# Fitting a helical minibinder to a CarD-like domain

A tryptophan near the end of the target's last helix is the landmark of this site, with both helices of the starting 65-residue minibinder lying against it. The target is a CarD-like/TRCF RNAP-interacting domain-containing protein from a Bacillota bacterium.

Target sequence: MFKVGDLVLYGCNGVCKINDITAIEFDKSSKKRLYYVLKPVYQECTISTPVEHNQIPMRPIITLEEAEHIISKIPHVKAEMYHSSVLRELTEHYDVFMNTYECKELMELCMSIYNKRQILQEENKKLGATDERYLKQAEDLLFGELAIVFGVQPSEVPALISNRLQEDWQNFCS

Starting binder: QFSESFFLKLLKAFQLADEIEEIIKKIEKGEASEEDIEELKKKKNKLIILIKEINEELKKRKEKQ

Co-folded model of the target and the binder:
Amino acid sequence: MFKVGDLVLYGCNGVCKINDITAIEFDKSSKKRLYYVLKPVYQECTISTPVEHNQIPMRPIITLEEAEHIISKIPHVKAEMYHSSVLRELTEHYDVFMNTYECKELMELCMSIYNKRQILQEENKKLGATDERYLKQAEDLLFGELAIVFGVQPSEVPALISNRLQEDWQNFCS
Amino acid sequence: QFSESFFLKLLKAFQLADEIEEIIKKIEKGEASEEDIEELKKKKNKLIILIKEINEELKKRKEKQ
């Protein structure tokens, strides 16, 4: 059970702060249920979600150590592109990664779509609308969480990761 | 400063290095085919080109600070 002040990753809403835990009664015949009152860090809204039997994934944000570990594994991620002309097959494939809401899976999804963009660019083609939507969503979730863990803005996260890879490269070439 | 194209080039080079290492492991075990050896040759040539490109771009970035 989370506490007031905790930071959690709450499904597609990304990182949220728990502002309150309160009991809500929907009708007079219903027992009151406990709800988290969430404030998304990057959105101007409030979300109420049940404490128990919640169908939407909720987890604490990762630690600094966990974030460092995920970044250290980036050079070895095997992120193959995926494509299907059948929209359902494409979305089902991407949803396998997206609906975990785990940094590792989101990173793999981002790398996969970056690779797809590069291959398409070599053919003078562009990512499709579905590809762009999933990439944007994965980036928002992943960079949003990492930004909070590292104490930076989300826009600074790609440069932070790139600098770490450049350091790894220099070690690789020495 | 972040460049997606440079980032992907780094990742491709690391991936290629991993693939080369896997083929070398096959050779050490005596499990490599002639196709594996030819693939190793092609991958090594690709990596040499990528190393040159990456190192030239790093030089430019270092000079700009």

That tryptophan is W169. The target residues discussed here are all numbered 74 or higher, so lower numbers belong to the binder. Every structure and outcome comes from comparing computed models, and none is measured. Each step edits the best design so far, which I call the reference.

## The N-terminal loop and first helix

Step 1 is F2Y, and it is predicted to leave the stability of the complex about unchanged. In the binder's N-terminal loop, F2 rests against the target's P158 and S162. Tyrosine keeps P158 and trades S162 for A159. The ring seems to do similar work with or without a hydroxyl, and the reference keeps F2.

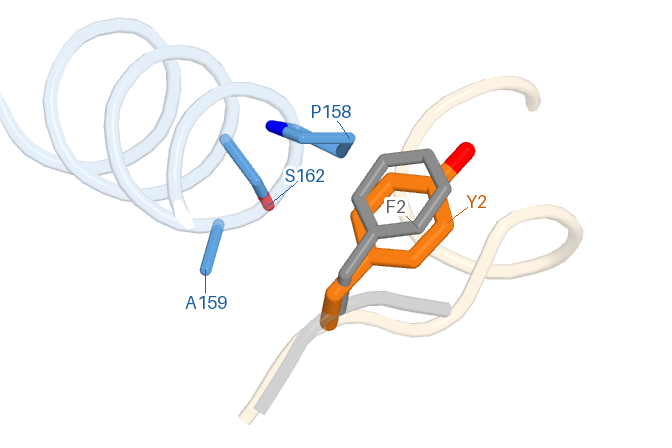
F2Y near P158, A159 and S162, with the old side chain in gray, the new one in orange and target residues in blue. Only one of the repeated predictions is pictured each time, with dashes for its possible hydrogen bonds; a bond that most other predictions lack is treated as absent in the text.

Step 2, L10E, probably gives a weaker binder than the reference. L10 in helix 1 lies against the target's L165 and W169, whereas the glutamate variant cannot be placed reliably. A likely reason is the cost of burying a carboxylate against hydrophobic side chains. L10 stays.

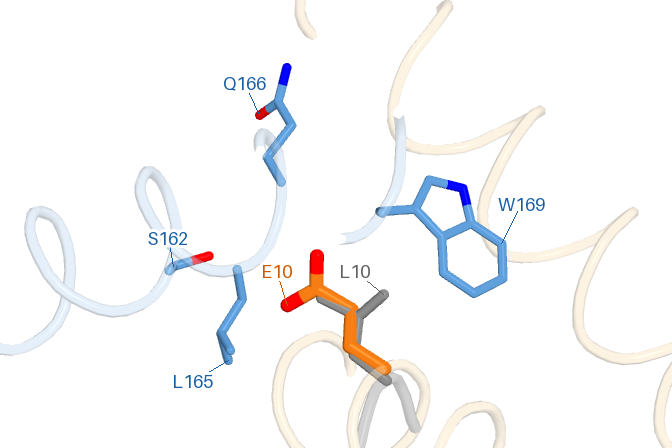
L10E with the target's S162, L165, Q166 and W169.

Step 3 pairs E4P with F14H, both in helix 1, and the modelled result is essentially unaltered binding. Proline keeps the target's Y114 but loses the contact and salt bridge E4 makes with R117. Histidine retains P75 and F172, gives up D168 and W169, and reaches H76, while binder L11 switches from I74 to V77. A flat ring may be a passable substitute for F14, though the two edits could mask each other. Neither is kept.

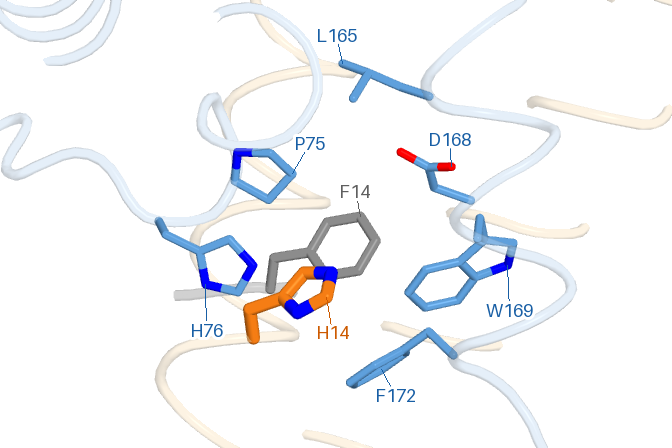
F14H with the target's P75, H76, L165, D168, W169 and F172.

In step 4 the edit is F6L, which the model estimates boosts binding. Both side chains touch the target's Q166 from helix 1. Elsewhere, E4 loses Y114 and L11 loses I74, so the contacts do not explain the gain. L6 goes into the reference.

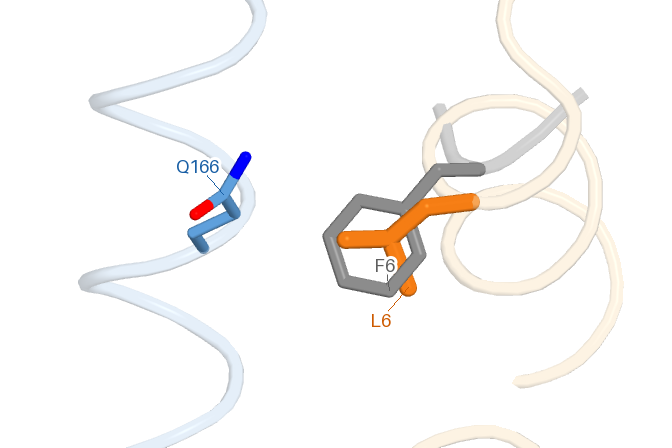
F6L beside the target's Q166.

Step 5 combines F14V and A17Q, and is predicted to destabilize the complex severely. In the reference, F14 spans the target's P75, L165, D168, W169 and F172, but valine reaches only P75 and H76. Further along helix 1, Q17 touches F172 just as alanine does.

The binder also shifts. E4, L8 and L11 pick up Y114, N115 and P75 respectively, while L10 leaves Q166 and D18 loses its hydrogen bond to H76. I suspect valine underfills the space left by the ring, although A17Q may share the blame. Both edits are dropped.

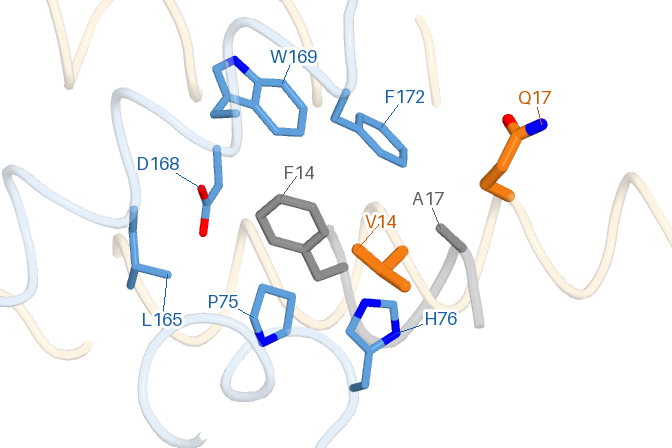
F14V and A17Q with the target's P75, H76, L165, D168, W169 and F172.

## The second helix and the surface around P75

With K59E in step 6, the variant is probably as good a binder as the reference. Neither side chain at this helix 2 position makes lasting contact with the target, which may be why reversing the charge matters so little. A salt bridge appears between binder E22 and target K78 without a clear benefit, and K59 remains.

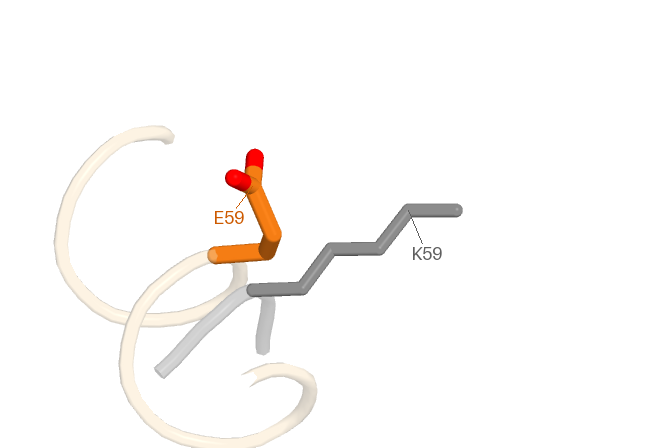
K59E, with no target residue close enough to draw.

What F14W produces in step 7 is much weaker predicted binding. Phenylalanine fits between the target's P75 and the helix carrying L165, W169 and F172, but with tryptophan the model finds no trustworthy arrangement. The larger indole is plausibly too bulky for that space, so being aromatic is not enough. F14 stays.

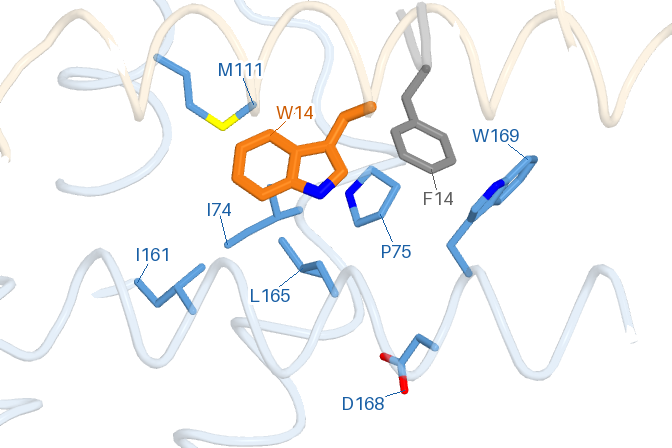
F14W with the target's I74, P75, M111, I161, L165, D168 and W169.

Step 8 makes Q15N, and the model estimates that it strengthens binding. Q15 in helix 1 only grazes the target's P75 and V77, whereas asparagine hydrogen-bonds to the backbone of both. Being one methylene shorter seems to put the amide where the main chain can use it, and leaves less flexibility to lose on binding. E4 also gains Y114, L8 gains N115 and L11 gains P75. N15 joins the reference.

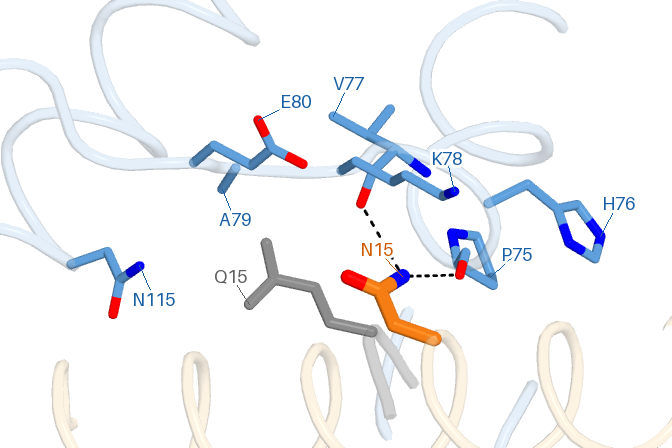
Q15N with the target's P75, H76, V77, K78, A79, E80 and N115.

## Polar contacts around the hydrophobic center

Step 9 brings K12R and N55V together, and the complex is predicted to be far less stable. K12 in helix 1 has no consistent partner, while arginine reaches the target's Q118 and I119 and forms a salt bridge with E122. In helix 2, valine loses the hydrogen bond N55 makes to W169 and offers nothing steady in return.

Nearby, F7 and L11 gain Y114 and L6 picks up Q166, but F2 leaves S162 and E4 no longer lies against Y114 or R117. The lost hydrogen bond is a reasonable suspect, yet arginine could also be pulling helix 1 out of position. Neither edit is tested alone, and neither is kept.

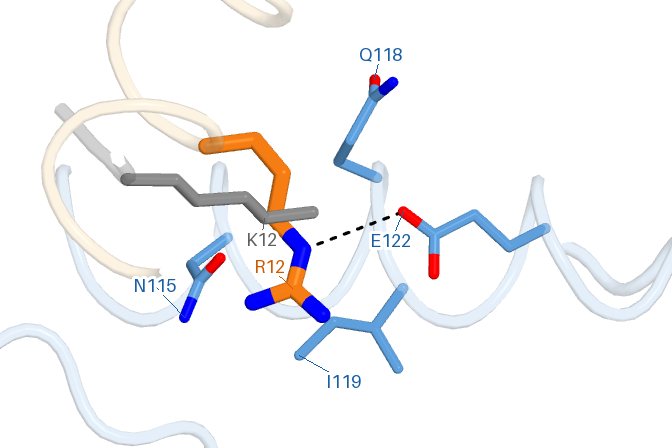
K12R with the target's N115, Q118, I119 and E122.

The S3N variant of step 10 probably binds about as well as the reference. This loop position has no regular target contact with either small polar residue. L11 gains V77 and E4 loses its close packing with R117, to no clear net effect. The reference keeps S3.

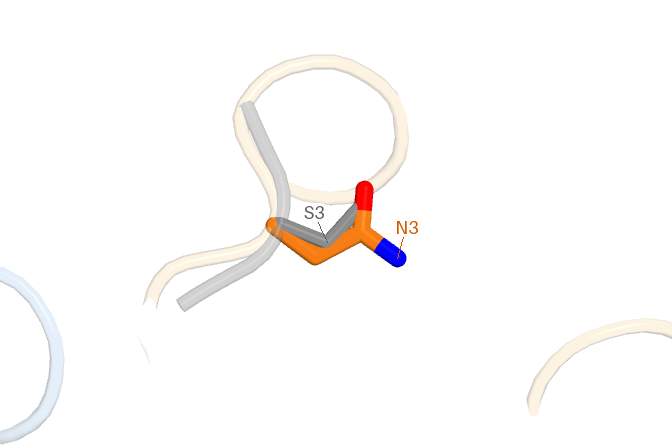
S3N, with no target residue near enough to show.

Step 11, F2R, yields weaker binding in the model. Arginine gives up the ring's contacts with the target's P158 and S162 and finds no stable alternative. L6 gains Q166, but E4 packs less against R117 and L8 loses N115. Since tyrosine is tolerated here, this patch appears to prefer a ring to a flexible, charged chain. F2 stays.

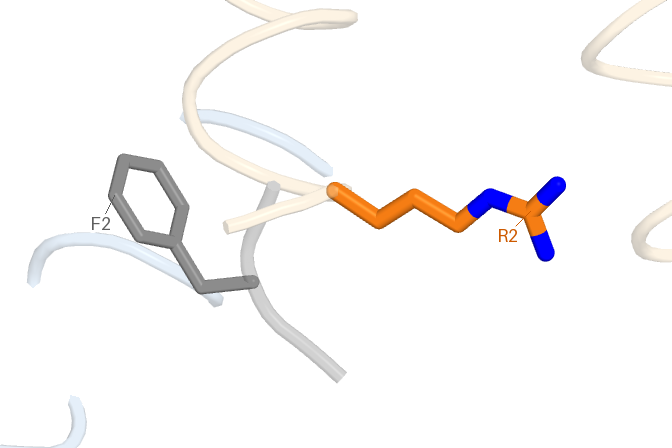
F2R with the old binder laid onto the new pose and no target residue close enough to draw.

For step 12, F14W plus N15I, the model estimates sharply diminished binding. The variant has no dependable placement, so its contacts cannot be read. Isoleucine has no amide to reproduce N15's hydrogen bonds to the target's P75 and V77. However, F14W already fares very poorly alone, so this says little about isoleucine itself. Both are discarded.

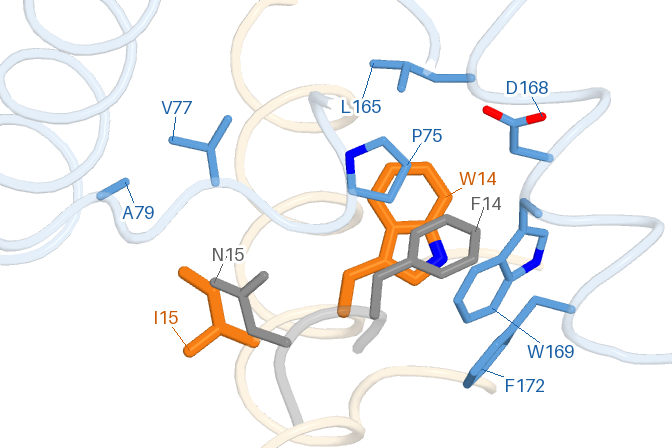
F14W and N15I with the target's P75, V77, A79, L165, D168, W169 and F172.

Step 13 is E4W, which is predicted to destabilize the complex. Tryptophan still lies against the target's Y114 but loses the contact and salt bridge with R117, while binder D18 gains packing with H76. Proline also loses that salt bridge in step 3 without an overall penalty, albeit alongside F14H, so the indole's bulk may be the greater problem. E4 is retained.

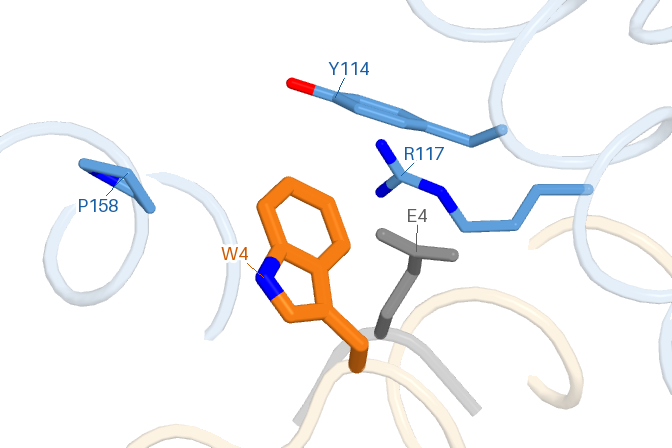
E4W with the target's Y114, R117 and P158.

## The W169–F172 face and the helix at M111–R117

In step 14, L11V with I51K probably makes a stronger binder than the reference. In helix 1, L11 touches the target's P75, whereas the smaller valine contacts M111. In helix 2, I51 meets W169, and lysine extends across both W169 and F172.

Lysine can lay its methylenes along aromatic rings while keeping its charge near solvent, which may suit this face. The gain could come from either edit or both, and the pair is carried forward.

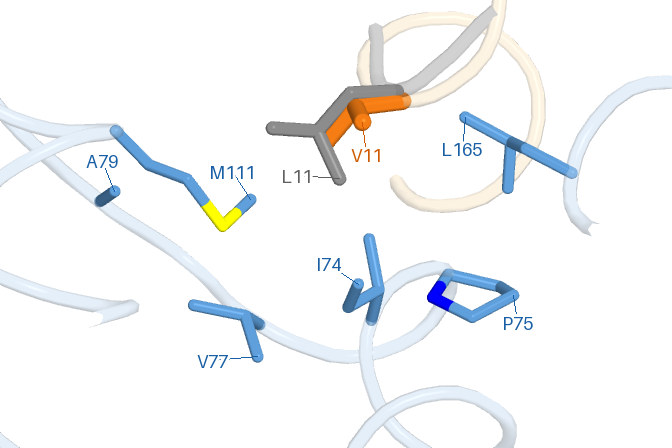
L11V with the target's I74, P75, V77, A79, M111 and L165.

Step 15, Q1H, produces no appreciable change in predicted binding. Both residues merely brush the target's A159 from the tip of the binder's loop, probably too lightly for their chemistry to count. Q1 stays.

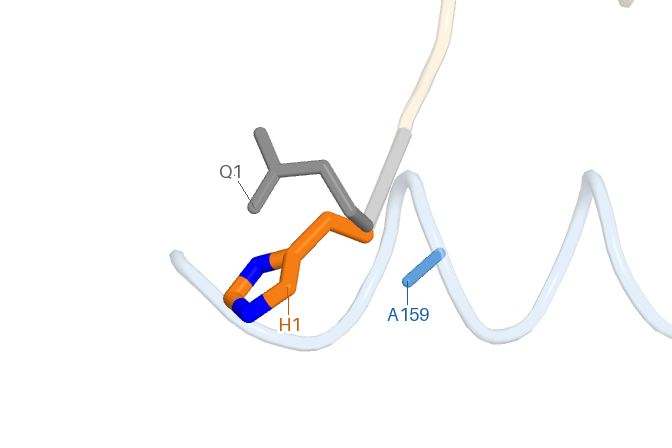
Q1H beside the target's A159.

Step 16 introduces E19D and L47F, which the model estimates improve binding. Aspartate in helix 1 preserves glutamate's salt bridge to the target's K78, and N15 now touches K78 too. L47 in helix 2 has no steady target contact, but phenylalanine reaches both W169 and F172. Added aromatic packing is the natural explanation, though the shorter acid may contribute as well. Both enter the reference.

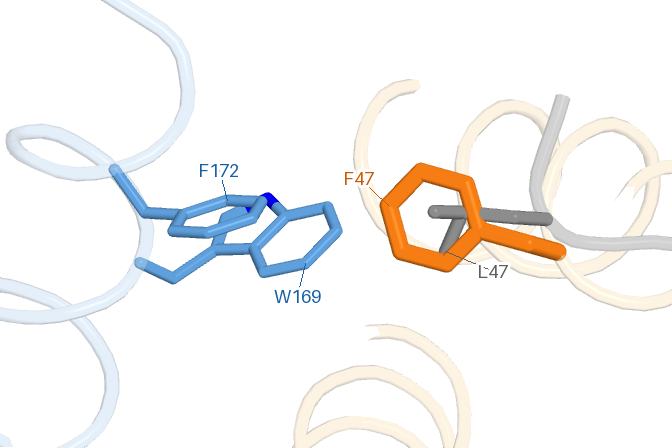
L47F with the target's W169 and F172.

Step 17 is E4L, predicted to leave the complex about as stable as before. Leucine keeps the contact with the target's Y114 and gives up the salt bridge to R117. That ion pair therefore looks dispensable, which fits the idea that size is tryptophan's problem in step 13. The reference keeps E4.

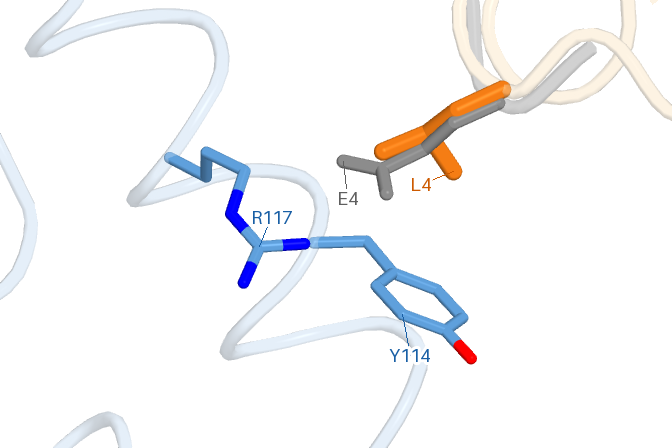
E4L with the target's Y114 and R117.

## The whole interface

The best design overall is the reference from step 16, carrying F6L, L11V, Q15N, E19D, L47F and I51K. It is predicted to bind far better than the start, with a confidently modelled interface.

Final binder: QFSESLFLKLVKAFNLADDIEEIIKKIEKGEASEEDIEELKKKKNKFIILKKEINEELKKRKEKQ

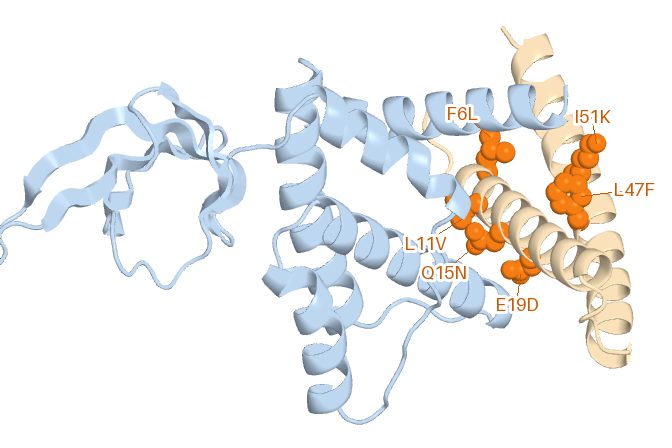
The final complex, with the target in pale blue, the binder in pale orange and side chains that differ from the start as orange spheres.

The predictions favor a binder that surrounds the target's W169 and F172. Helix 1 supplies hydrophobic L10 and F14, flanked by small A13 and A17. Helix 2 adds an aromatic F47, the long chain of K51, hydrophobic I54 and a hydrogen bond from N55. Next to this center, F7 and V11 cover M111, and L8 meets Y114. F47, K51 and V11 are each supported only as part of a paired edit.

At the edges, the models favor a short amide at 15 for the backbone of P75 and V77, a ring at 2 against P158, and leucine over phenylalanine at 6. The acids D18 and D19 complement H76 and K78. Positions 1, 3 and 59 tolerate the swaps tried, and position 4 does not seem to need its charge.

The predictions argue against an acid at 10, arginine at 2, and tryptophan at 4 or 14. With less certainty, because those edits come in pairs, they also discourage shrinking F14 to valine or giving up the hydrogen bond from N55 to the target's W169.